# Recognition of a PKHD-type hydroxylase by a minibinder

The target was the Fe2OG dioxygenase domain of Dtpsy_0528, a PKHD-type hydroxylase from Acidovorax ebreus. Its site comprised largely hydrophobic β-strands and adjoining loops. A 66-residue minibinder paired its second strand with an exposed strand edge and laid two helices against the neighbouring surface.

Target sequence: TIYPPKFNRYADGGTYGAHVDSALMFLPGSHQQMRTDLSATLFLAEPEEYDGGELEVEGPFGVQAVKLAAGDMVLYPSSSLHRVTPVTRGARVASFFWIES

Starting binder: NNEEEENEKLYEEYGKSIPPDQFEPSIEGGLLILRALAVGPKPDSMEGFIEMLIKAVEKALKRVFQ

Here is the predicted structure of the unmutated complex.
């Protein structure tokens, strides 16, 4: 099951502090729940178009900073601590969603 | 449905980023990276984009976890 993808935009110092995603989510418009086994981010802006806006994901061997080309995607465990670093120039646009494997 | 309206506005405003039909999977730093094999035109609707994205992700995951 894939949660319906959502979109966001960060600019002008926009950021998201370190957090983990919820382990369960209600599917929109229903009483059904899904597990959030994986979190996904699809990058929609080219990395050269903005400064900052790295997705930092904590893993067993340290923090991985992810800033991919438009059209590329990263998947990581929803239980991983992650954040979006401040976007100090341009705009970061991405689609994000969850996967029950 | 304020969230759906906001998503549609963002989709309409950022007019050209599109998911590819296929991804090349790799593991980098313990993370699954899906790199686009091709970039095509933006679908006419957000719903079309979402359907294409879901199909492409499911196809890629089958290859990774078969």
């Amino acid at each position: 099951t894939i949660y319906p993808p959502k979109f966001n935009r960060y600019a002008d110092g926009g950021t998201y502090g370190a957090h983990v995603d919820s382990a369960l989510m209600f599917l929109p418009g229903s009483h059904q729940q899904m597990r959030t086994d994986l979190s996904a981010t699809l990058f929609l802006a080219e990395p050269e178009e903005y400064d900052g806006g790295e997705l930092e994901v904590e893993g067993p061997f340290g923090v991985q900073a992810v800033k991919l080309a438009a059209g590329d995607m990263v998947l990581y465990p929803s239980s991983s601590l992650h954040r979006v670093t401040p976007v100090t120039r341009g705009a970061r646009v991405a689609s994000f969603f969850w996967i029950e494997s | 449905n304020n969230e759906e309206e906001e998503n549609e506005k963002l989709y309409e405003e950022y007019g050209k980023s599109i998911p590819p039909d296929q991804f090349e999977p790799s593991i980098e730093g313990g993370l699954l990276i899906l790199r686009a094999l091709a970039v095509g035109p933006k679908p006419d609707s957000m719903e079309g984009f979402i359907e294409m994205l879901i199909k492409a992700v499911e196809k890629a995951l089958k290859r990774v976890f078969q």

All structures and mutational effects came from computational prediction, not from measurement. Each trial mutated the binder and was compared with the best design so far.

## The paired strand and its approach

Trial 1 made L31G + L32M. Binder Leu31 had rested against target Val57, Gln64 and Val74, while binder Leu32 met target Leu75 through both side chain and backbone. The variant scored above the start and was carried forward. Met32 preserved both interactions, whereas Gly31 only grazed target Leu75. Small packing gains elsewhere may have compensated, but the contacts offered no clear explanation.

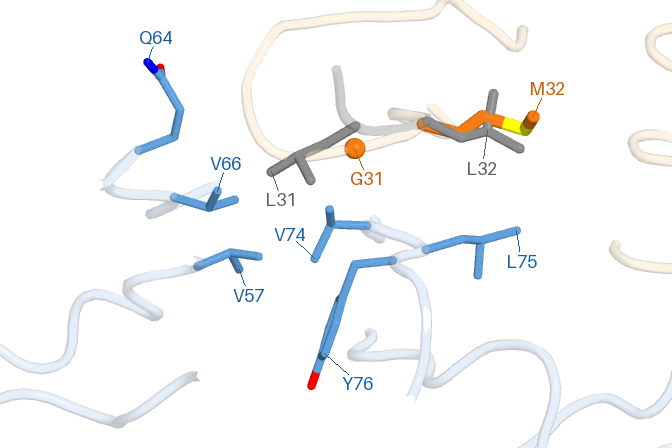
L31G + L32M, with old side chains gray, new ones orange, and target residues including Val57, Gln64, Val74 and Leu75 blue. The close-ups each come from a single predicted structure, whose polar contacts are dashed; the description keeps to bonds found in a majority of the models.

In trial 2, G29N + G30Y + L34Y replaced two loop glycines near target Gln64 and a leucine touching target Met73 and Leu75. The predicted effect was strongly negative, and no reliable bound arrangement emerged. The loop may have needed glycine's flexibility, or the tyrosines may have lacked room.

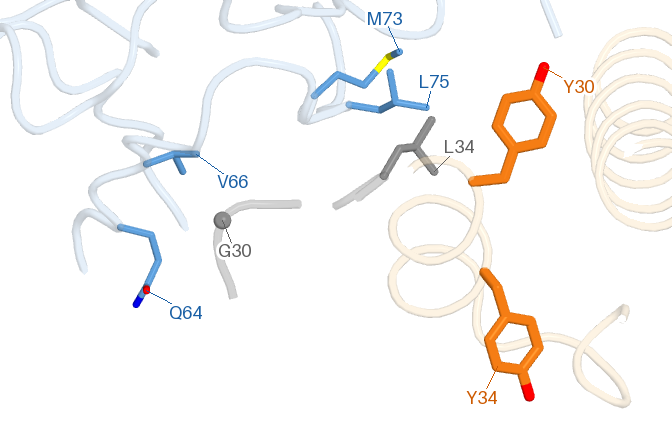
G30Y + L34Y laid onto the earlier pose, beside target Gln64, Val66, Met73 and Leu75.

Trial 3, E3G + F23W + M32Q, changed a glutamate paired with target Lys6, a phenylalanine against target Leu42 and Met73, and the methionine on target Leu75. It scored far below the best design so far and could not be placed with confidence. A lost charge, a larger ring and a more polar strand were all possible causes.

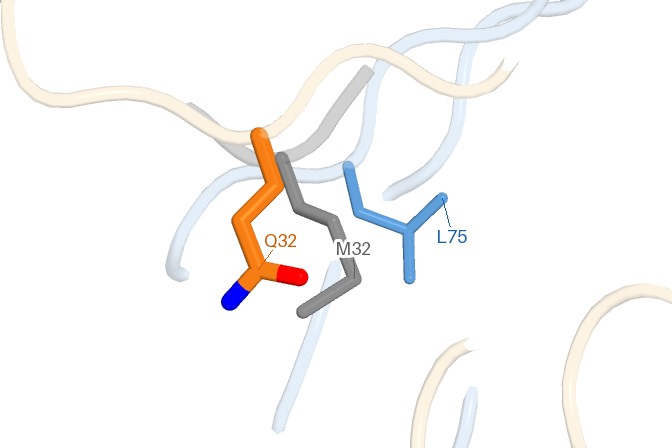
M32Q beside target Leu75.

Trial 4 introduced M32I + L34I where the binder's strand lay against target Met73 and Leu75. The pair was predicted to weaken binding greatly. Both isoleucines retained the packing and backbone hydrogen bonds, but binder Phe23 left target Leu42 and Met73. Branching close to the backbone may have altered how this version of the strand sat.

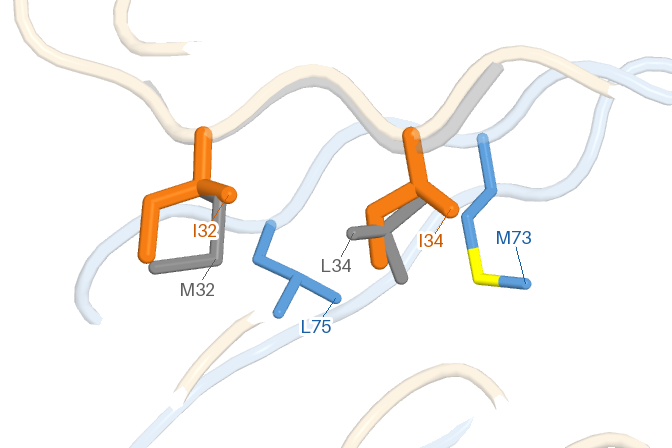
M32I + L34I against target Met73 and Leu75.

## The helices and the strand beside them

Trial 5 tested I54E alone, at a second-helix position touching target Ile2 and Pro5. The mutation was predicted to stabilize the complex and was retained. Glu54 still leaned on target Ile2 but formed no new polar bond. Glutamate may have suited this margin of the site by packing its methylene groups while exposing its charge to water.

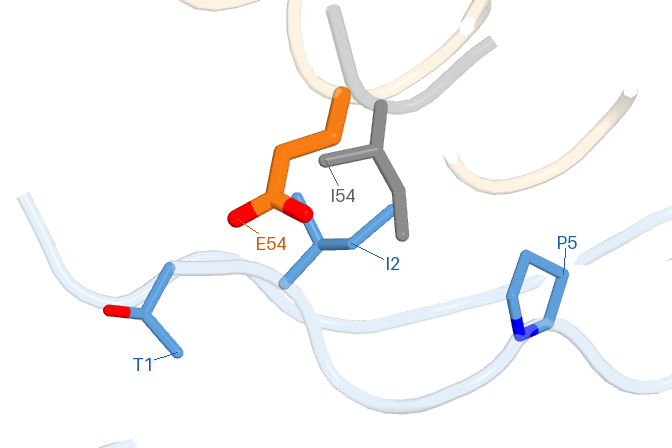
I54E near target Thr1, Ile2 and Pro5.

Trial 6, Y11W + V57F, enlarged a tyrosine on target Phe7 and a valine against target Met73 and Ile99. The variant was predicted to bind much more weakly. Binder Trp11 kept its partner, while binder Phe57 reached target Leu38, Leu75 and Ile99. Either larger ring may have disturbed the seating of the helices.

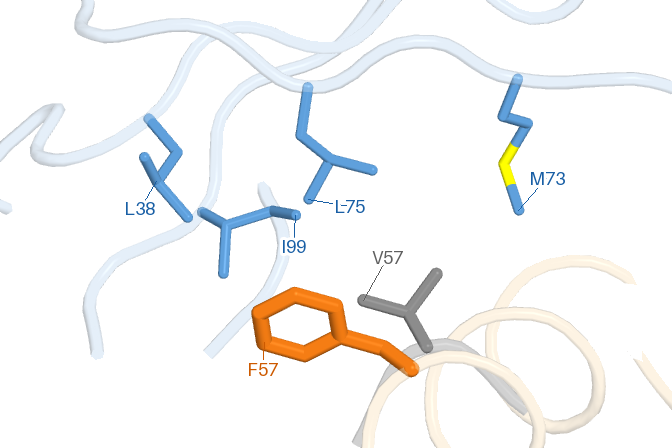
V57F among target Leu38, Met73, Leu75 and Ile99.

Trial 7 combined L10I + G30N + R35K. The leucine had spanned target Phe7, Asn8 and Arg9, the glycine had skimmed the surface around target Gln64, and the arginine had formed a salt bridge with target Asp72. The combination scored far below the best design so far. Binder Asn30 gained a backbone hydrogen bond to target Gln64, but binder Ile10 lost target Arg9, and binder Lys35 kept the bridge without the packing. Those losses, or a reshaped loop, probably outweighed the gain.

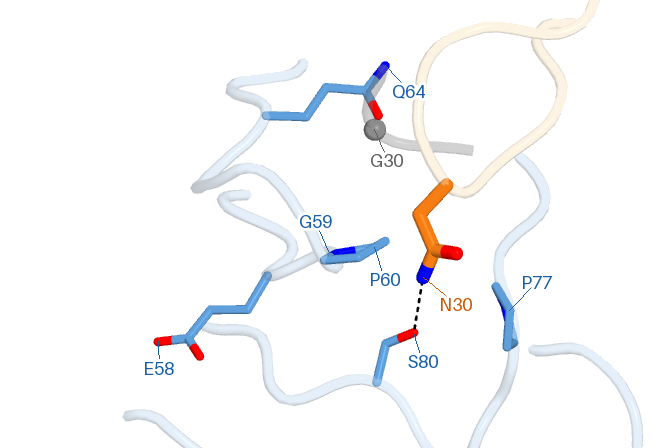
G30N near target Gly59, Pro60 and Gln64, with the old binder laid onto the new pose.

Trial 8, G31L + M32I + L34I, changed a glycine lightly touching target Val74 and Leu75, plus the residues paired with target Leu75 and Met73. It was predicted to strengthen binding and became the best design so far. Binder Leu31 again covered target Val57, Gln64 and Val74, and the isoleucines maintained the pairing. Since the same isoleucines had fared poorly in trial 4, they may have needed leucine's firmer anchorage beside them, although binder Glu54 also distinguished the two variants.

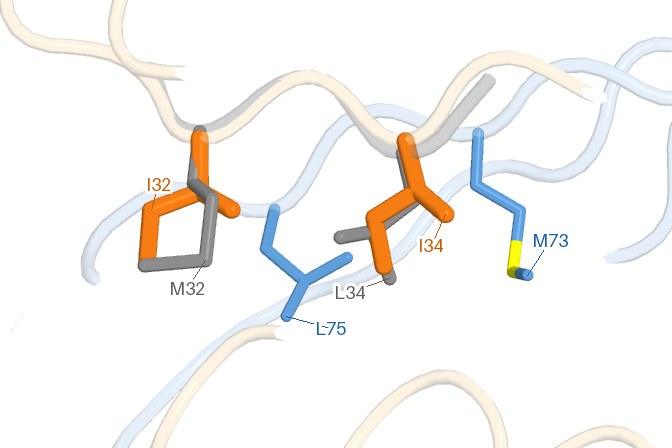
M32I + L34I alongside target Met73 and Leu75.

## The hydrophobic face and its rim

In trial 9, A36S + V39D + L61R replaced an alanine on target Gly71 and Asp72, a valine grazing target Ala70 and Gly71, and a leucine near target Leu38. The predicted effect was large and negative. Binder Ser36 kept a backbone hydrogen bond to target Asp72 but lost the packing, and neither new charge found a lasting partner. These peripheral positions may have preferred nonpolar groups.

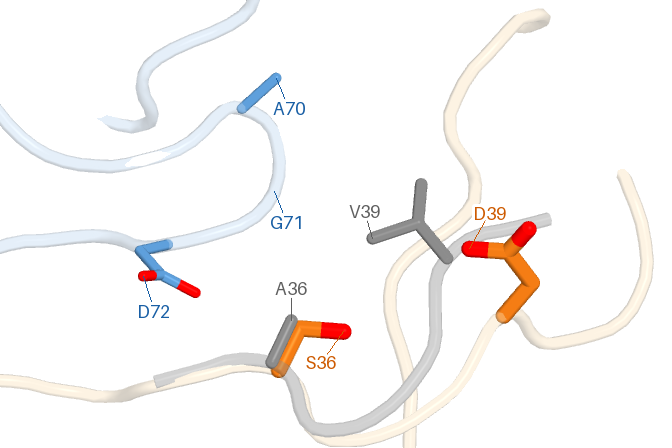
A36S + V39D near target Ala70, Gly71 and Asp72.

Trial 10 made E3N + Y14F + L53F. The glutamate had paired with target Lys6, the tyrosine had covered target Leu44 and Val93, and the leucine had touched target Ile2, Pro5, Met73 and Phe97. The mutations were predicted to destabilize the complex markedly. Binder Phe14 kept its partners, but the salt bridge vanished and binder Phe53 met only target Leu42 and Met73. Either disruption could have been responsible.

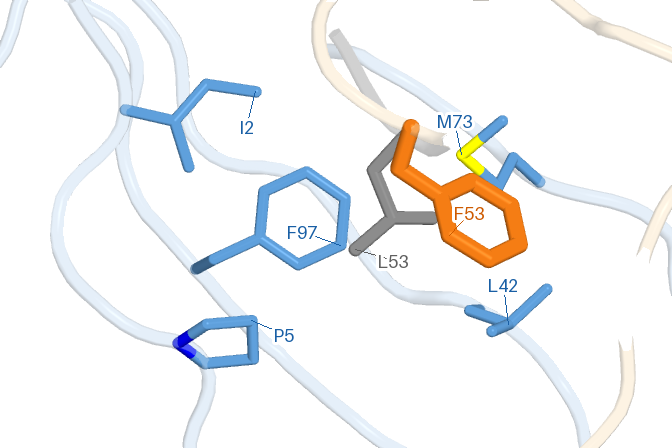
L53F among target Ile2, Pro5, Leu42, Met73 and Phe97.

Trial 11, K16I + A56V + V57K, altered a lysine on target Leu44 and Ala70, an alanine just reaching target Met73, and a valine against target Leu75, Phe97 and Ile99. The variant was predicted to bind more tightly, and all three mutations were kept. Binder Ile16, Val56 and Lys57 rested on target Leu44, Met73 and Ile99, respectively, while binder Glu54 gained a hydrogen bond to the backbone of target Ile2. That bond and fuller coverage of the methionine plausibly helped, though no mutation was tested alone.

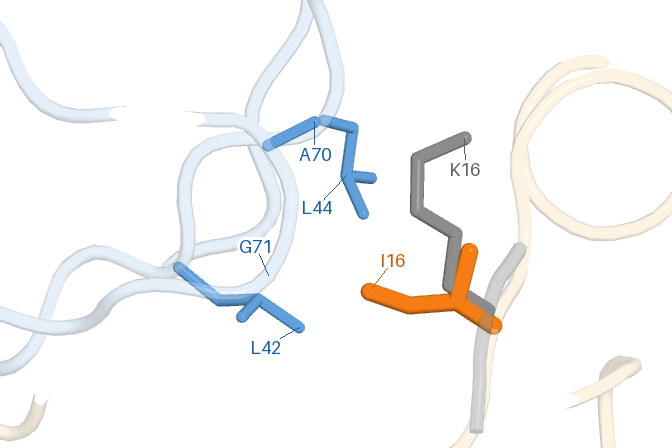
K16I near target Leu42, Leu44, Ala70 and Gly71.

Trial 12, R35K + E58K, exchanged the arginine bridging to target Asp72 and a glutamate without a persistent target partner. It scored about level with the best design so far and was not adopted. Binder Lys35 preserved both bridge and packing, and Lys58 remained unengaged. Either positive side chain apparently served at position 35, casting suspicion on the other mutations of trial 7.

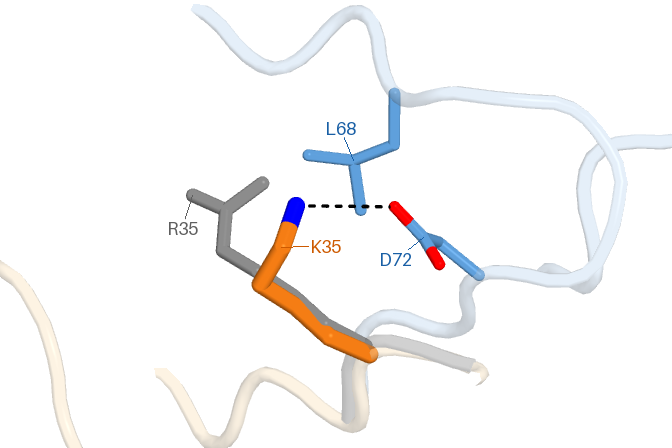
R35K beside target Leu68 and Asp72.

In trial 13, Y11H + I50L changed residues lying on target Phe7 and Pro5, respectively. The predicted effect was roughly neutral, and the pair was set aside. Both contacts survived, and binder Leu50 also reached target Ile2, suggesting some tolerance for related shapes.

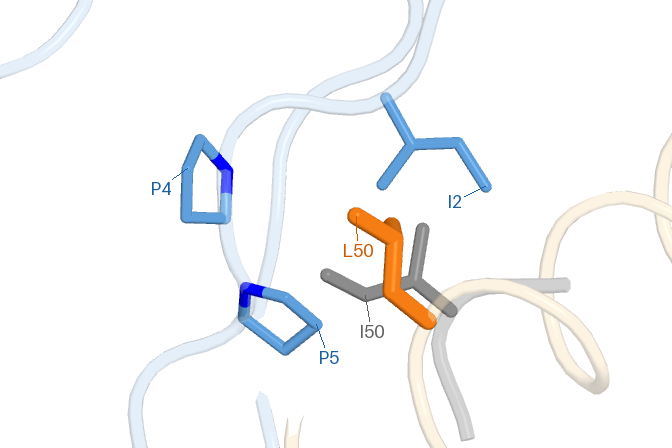
I50L beside target Ile2, Pro4 and Pro5.

## The second helix and the end of the strand

Trial 14 introduced F49L + L53A + V56R. The phenylalanine had contacted target Pro5, Phe7 and Leu42, the leucine target Pro5, Met73 and Phe97, and the valine target Met73. The set was predicted to weaken binding sharply. Binder Leu49 lost target Leu42, and binder Ala53 retained only target Phe97. A new hydrogen bond from binder Arg56 to the backbone of target Gly71 apparently could not offset the thinner hydrophobic packing and the polar bonds lost elsewhere.

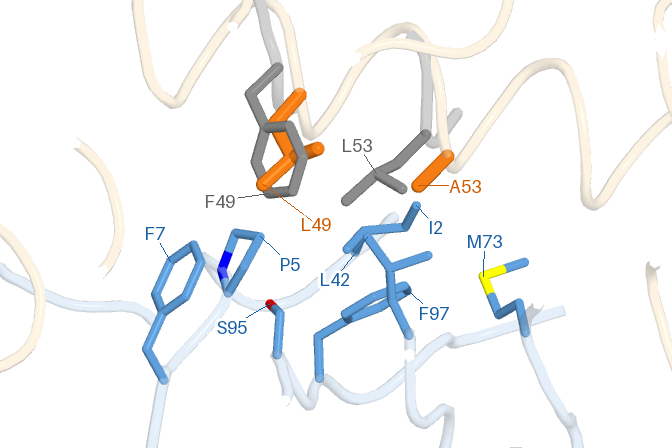
F49L + L53A facing target Pro5, Phe7, Leu42, Met73 and Phe97.

Trial 15, F49S + L53Y, replaced the same phenylalanine and leucine on the patch around target Pro5. It scored far below the best design so far, leaving the binder's placement uncertain. Serine probably left a gap, while tyrosine may have crowded the site.

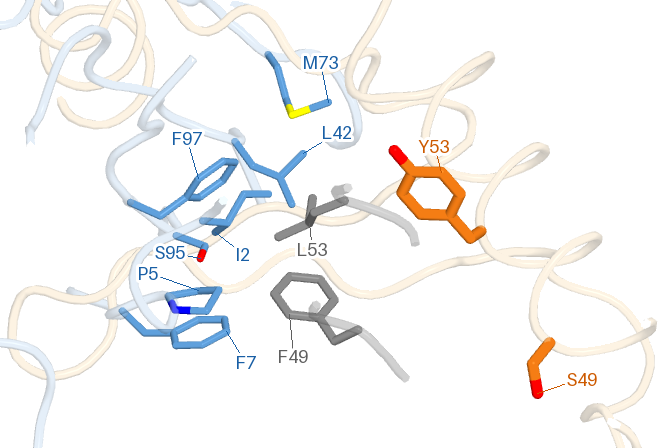
F49S + L53Y laid onto the earlier pose, near target Pro5, Phe7, Leu42, Met73 and Phe97.

Trial 16, A36I + I50A + L61A, changed residues resting on target Gly71, Pro5 and Leu38, respectively. The variant was predicted to bind more weakly. Binder Ile36 and Ala50 kept their partners, but Ala61 no longer reached the target. The shorter helix side chains likely buried less hydrophobic surface.

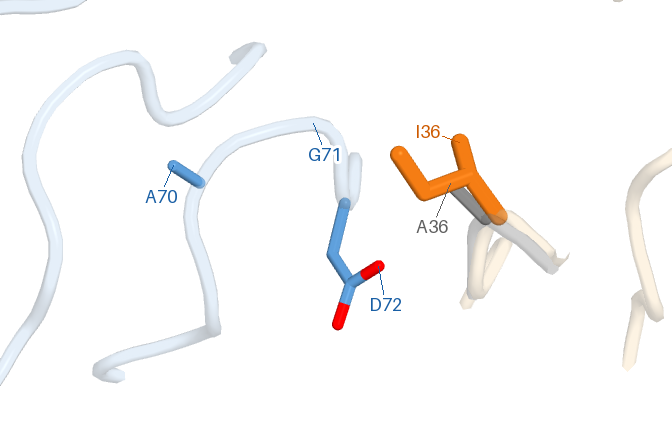
A36I beside target Ala70, Gly71 and Asp72.

In trial 17, A36Y + F49V + K57P replaced the alanine on target Gly71, the phenylalanine on target Pro5, Phe7 and Leu42, and the lysine on target Ile99. These mutations were predicted to destabilize the complex severely. Binder Val49 made no lasting contact, and Tyr36 held only its backbone hydrogen bond. Lost packing was a likely cause, and binder Pro57, though still on target Ile99, may have distorted the helix.

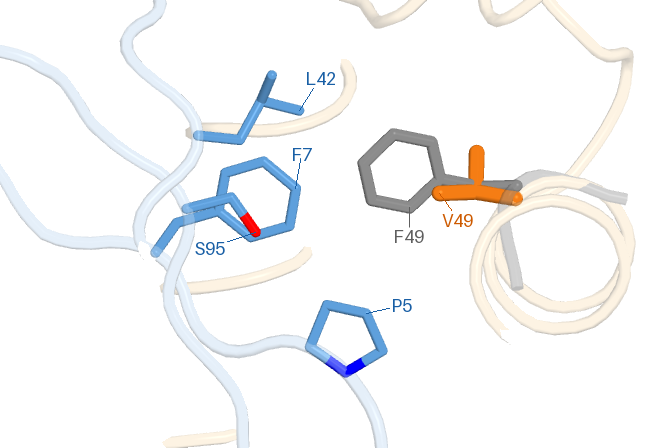
F49V facing target Pro5, Phe7, Leu42 and Ser95.

Trial 18 made I18M + R35P + E54Q. The isoleucine had brushed target Gly71 and Met73, the arginine had paired with target Asp72, and the glutamate had engaged target Thr1 and Ile2. The predicted effect was strongly negative. Binder Met18 gained packing against target Leu42 and Gly71, but binder Pro35 lost the salt bridge and Gln54 the hydrogen bond. Both losses probably mattered, and proline, lacking an amide hydrogen, may also have strained the strand.

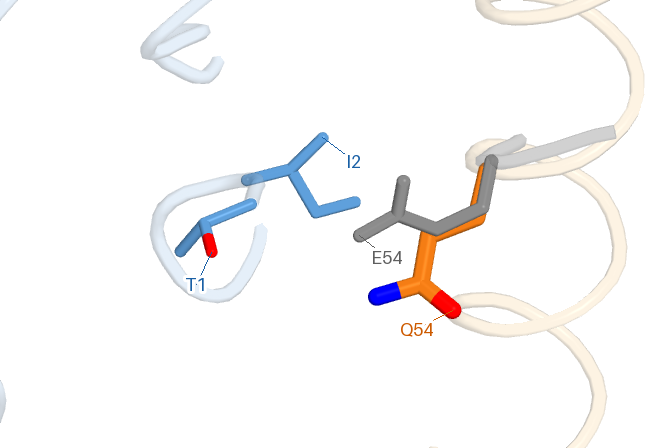
E54Q beside target Thr1 and Ile2.

## The interface as a whole

The best design overall came from trial 11 and scored far above the start. It differed from it by K16I + L32I + L34I + I54E + A56V + V57K.

Final binder: NNEEEENEKLYEEYGISIPPDQFEPSIEGGLIIIRALAVGPKPDSMEGFIEMLEKVKEKALKRVFQ

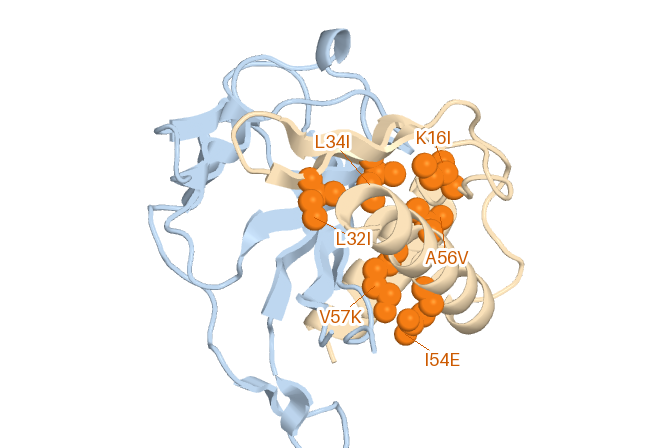
The final complex, with the target pale blue, the binder pale orange and side chains differing from the start as orange spheres.

The predictions favored a hydrophobic binder strand hydrogen-bonded to the backbone of target Met73 and Leu75, with Ile32 and Ile34 accompanied by Leu31. A positive side chain at binder position 35 suited target Asp72. On the first helix, the preferred designs kept Glu3 opposite target Lys6, and Asn7, Leu10 and a modest ring at position 11 over target Phe7.

On the binder's second helix, the predictions favored aromatic Phe49 and aliphatic residues at 50, 53 and 56 over the hydrophobic face, with Glu54 reaching the target's N-terminal backbone and Lys57 lying on target Ile99. They disfavored variants that shrank binder Phe49, resized Leu53, replaced loop Gly30, made the nonpolar rim at 36, 39 and 61 polar, or put proline into the strand or helix. Most of these preferences rested on combined mutations, so they described groups of positions more securely than single residues.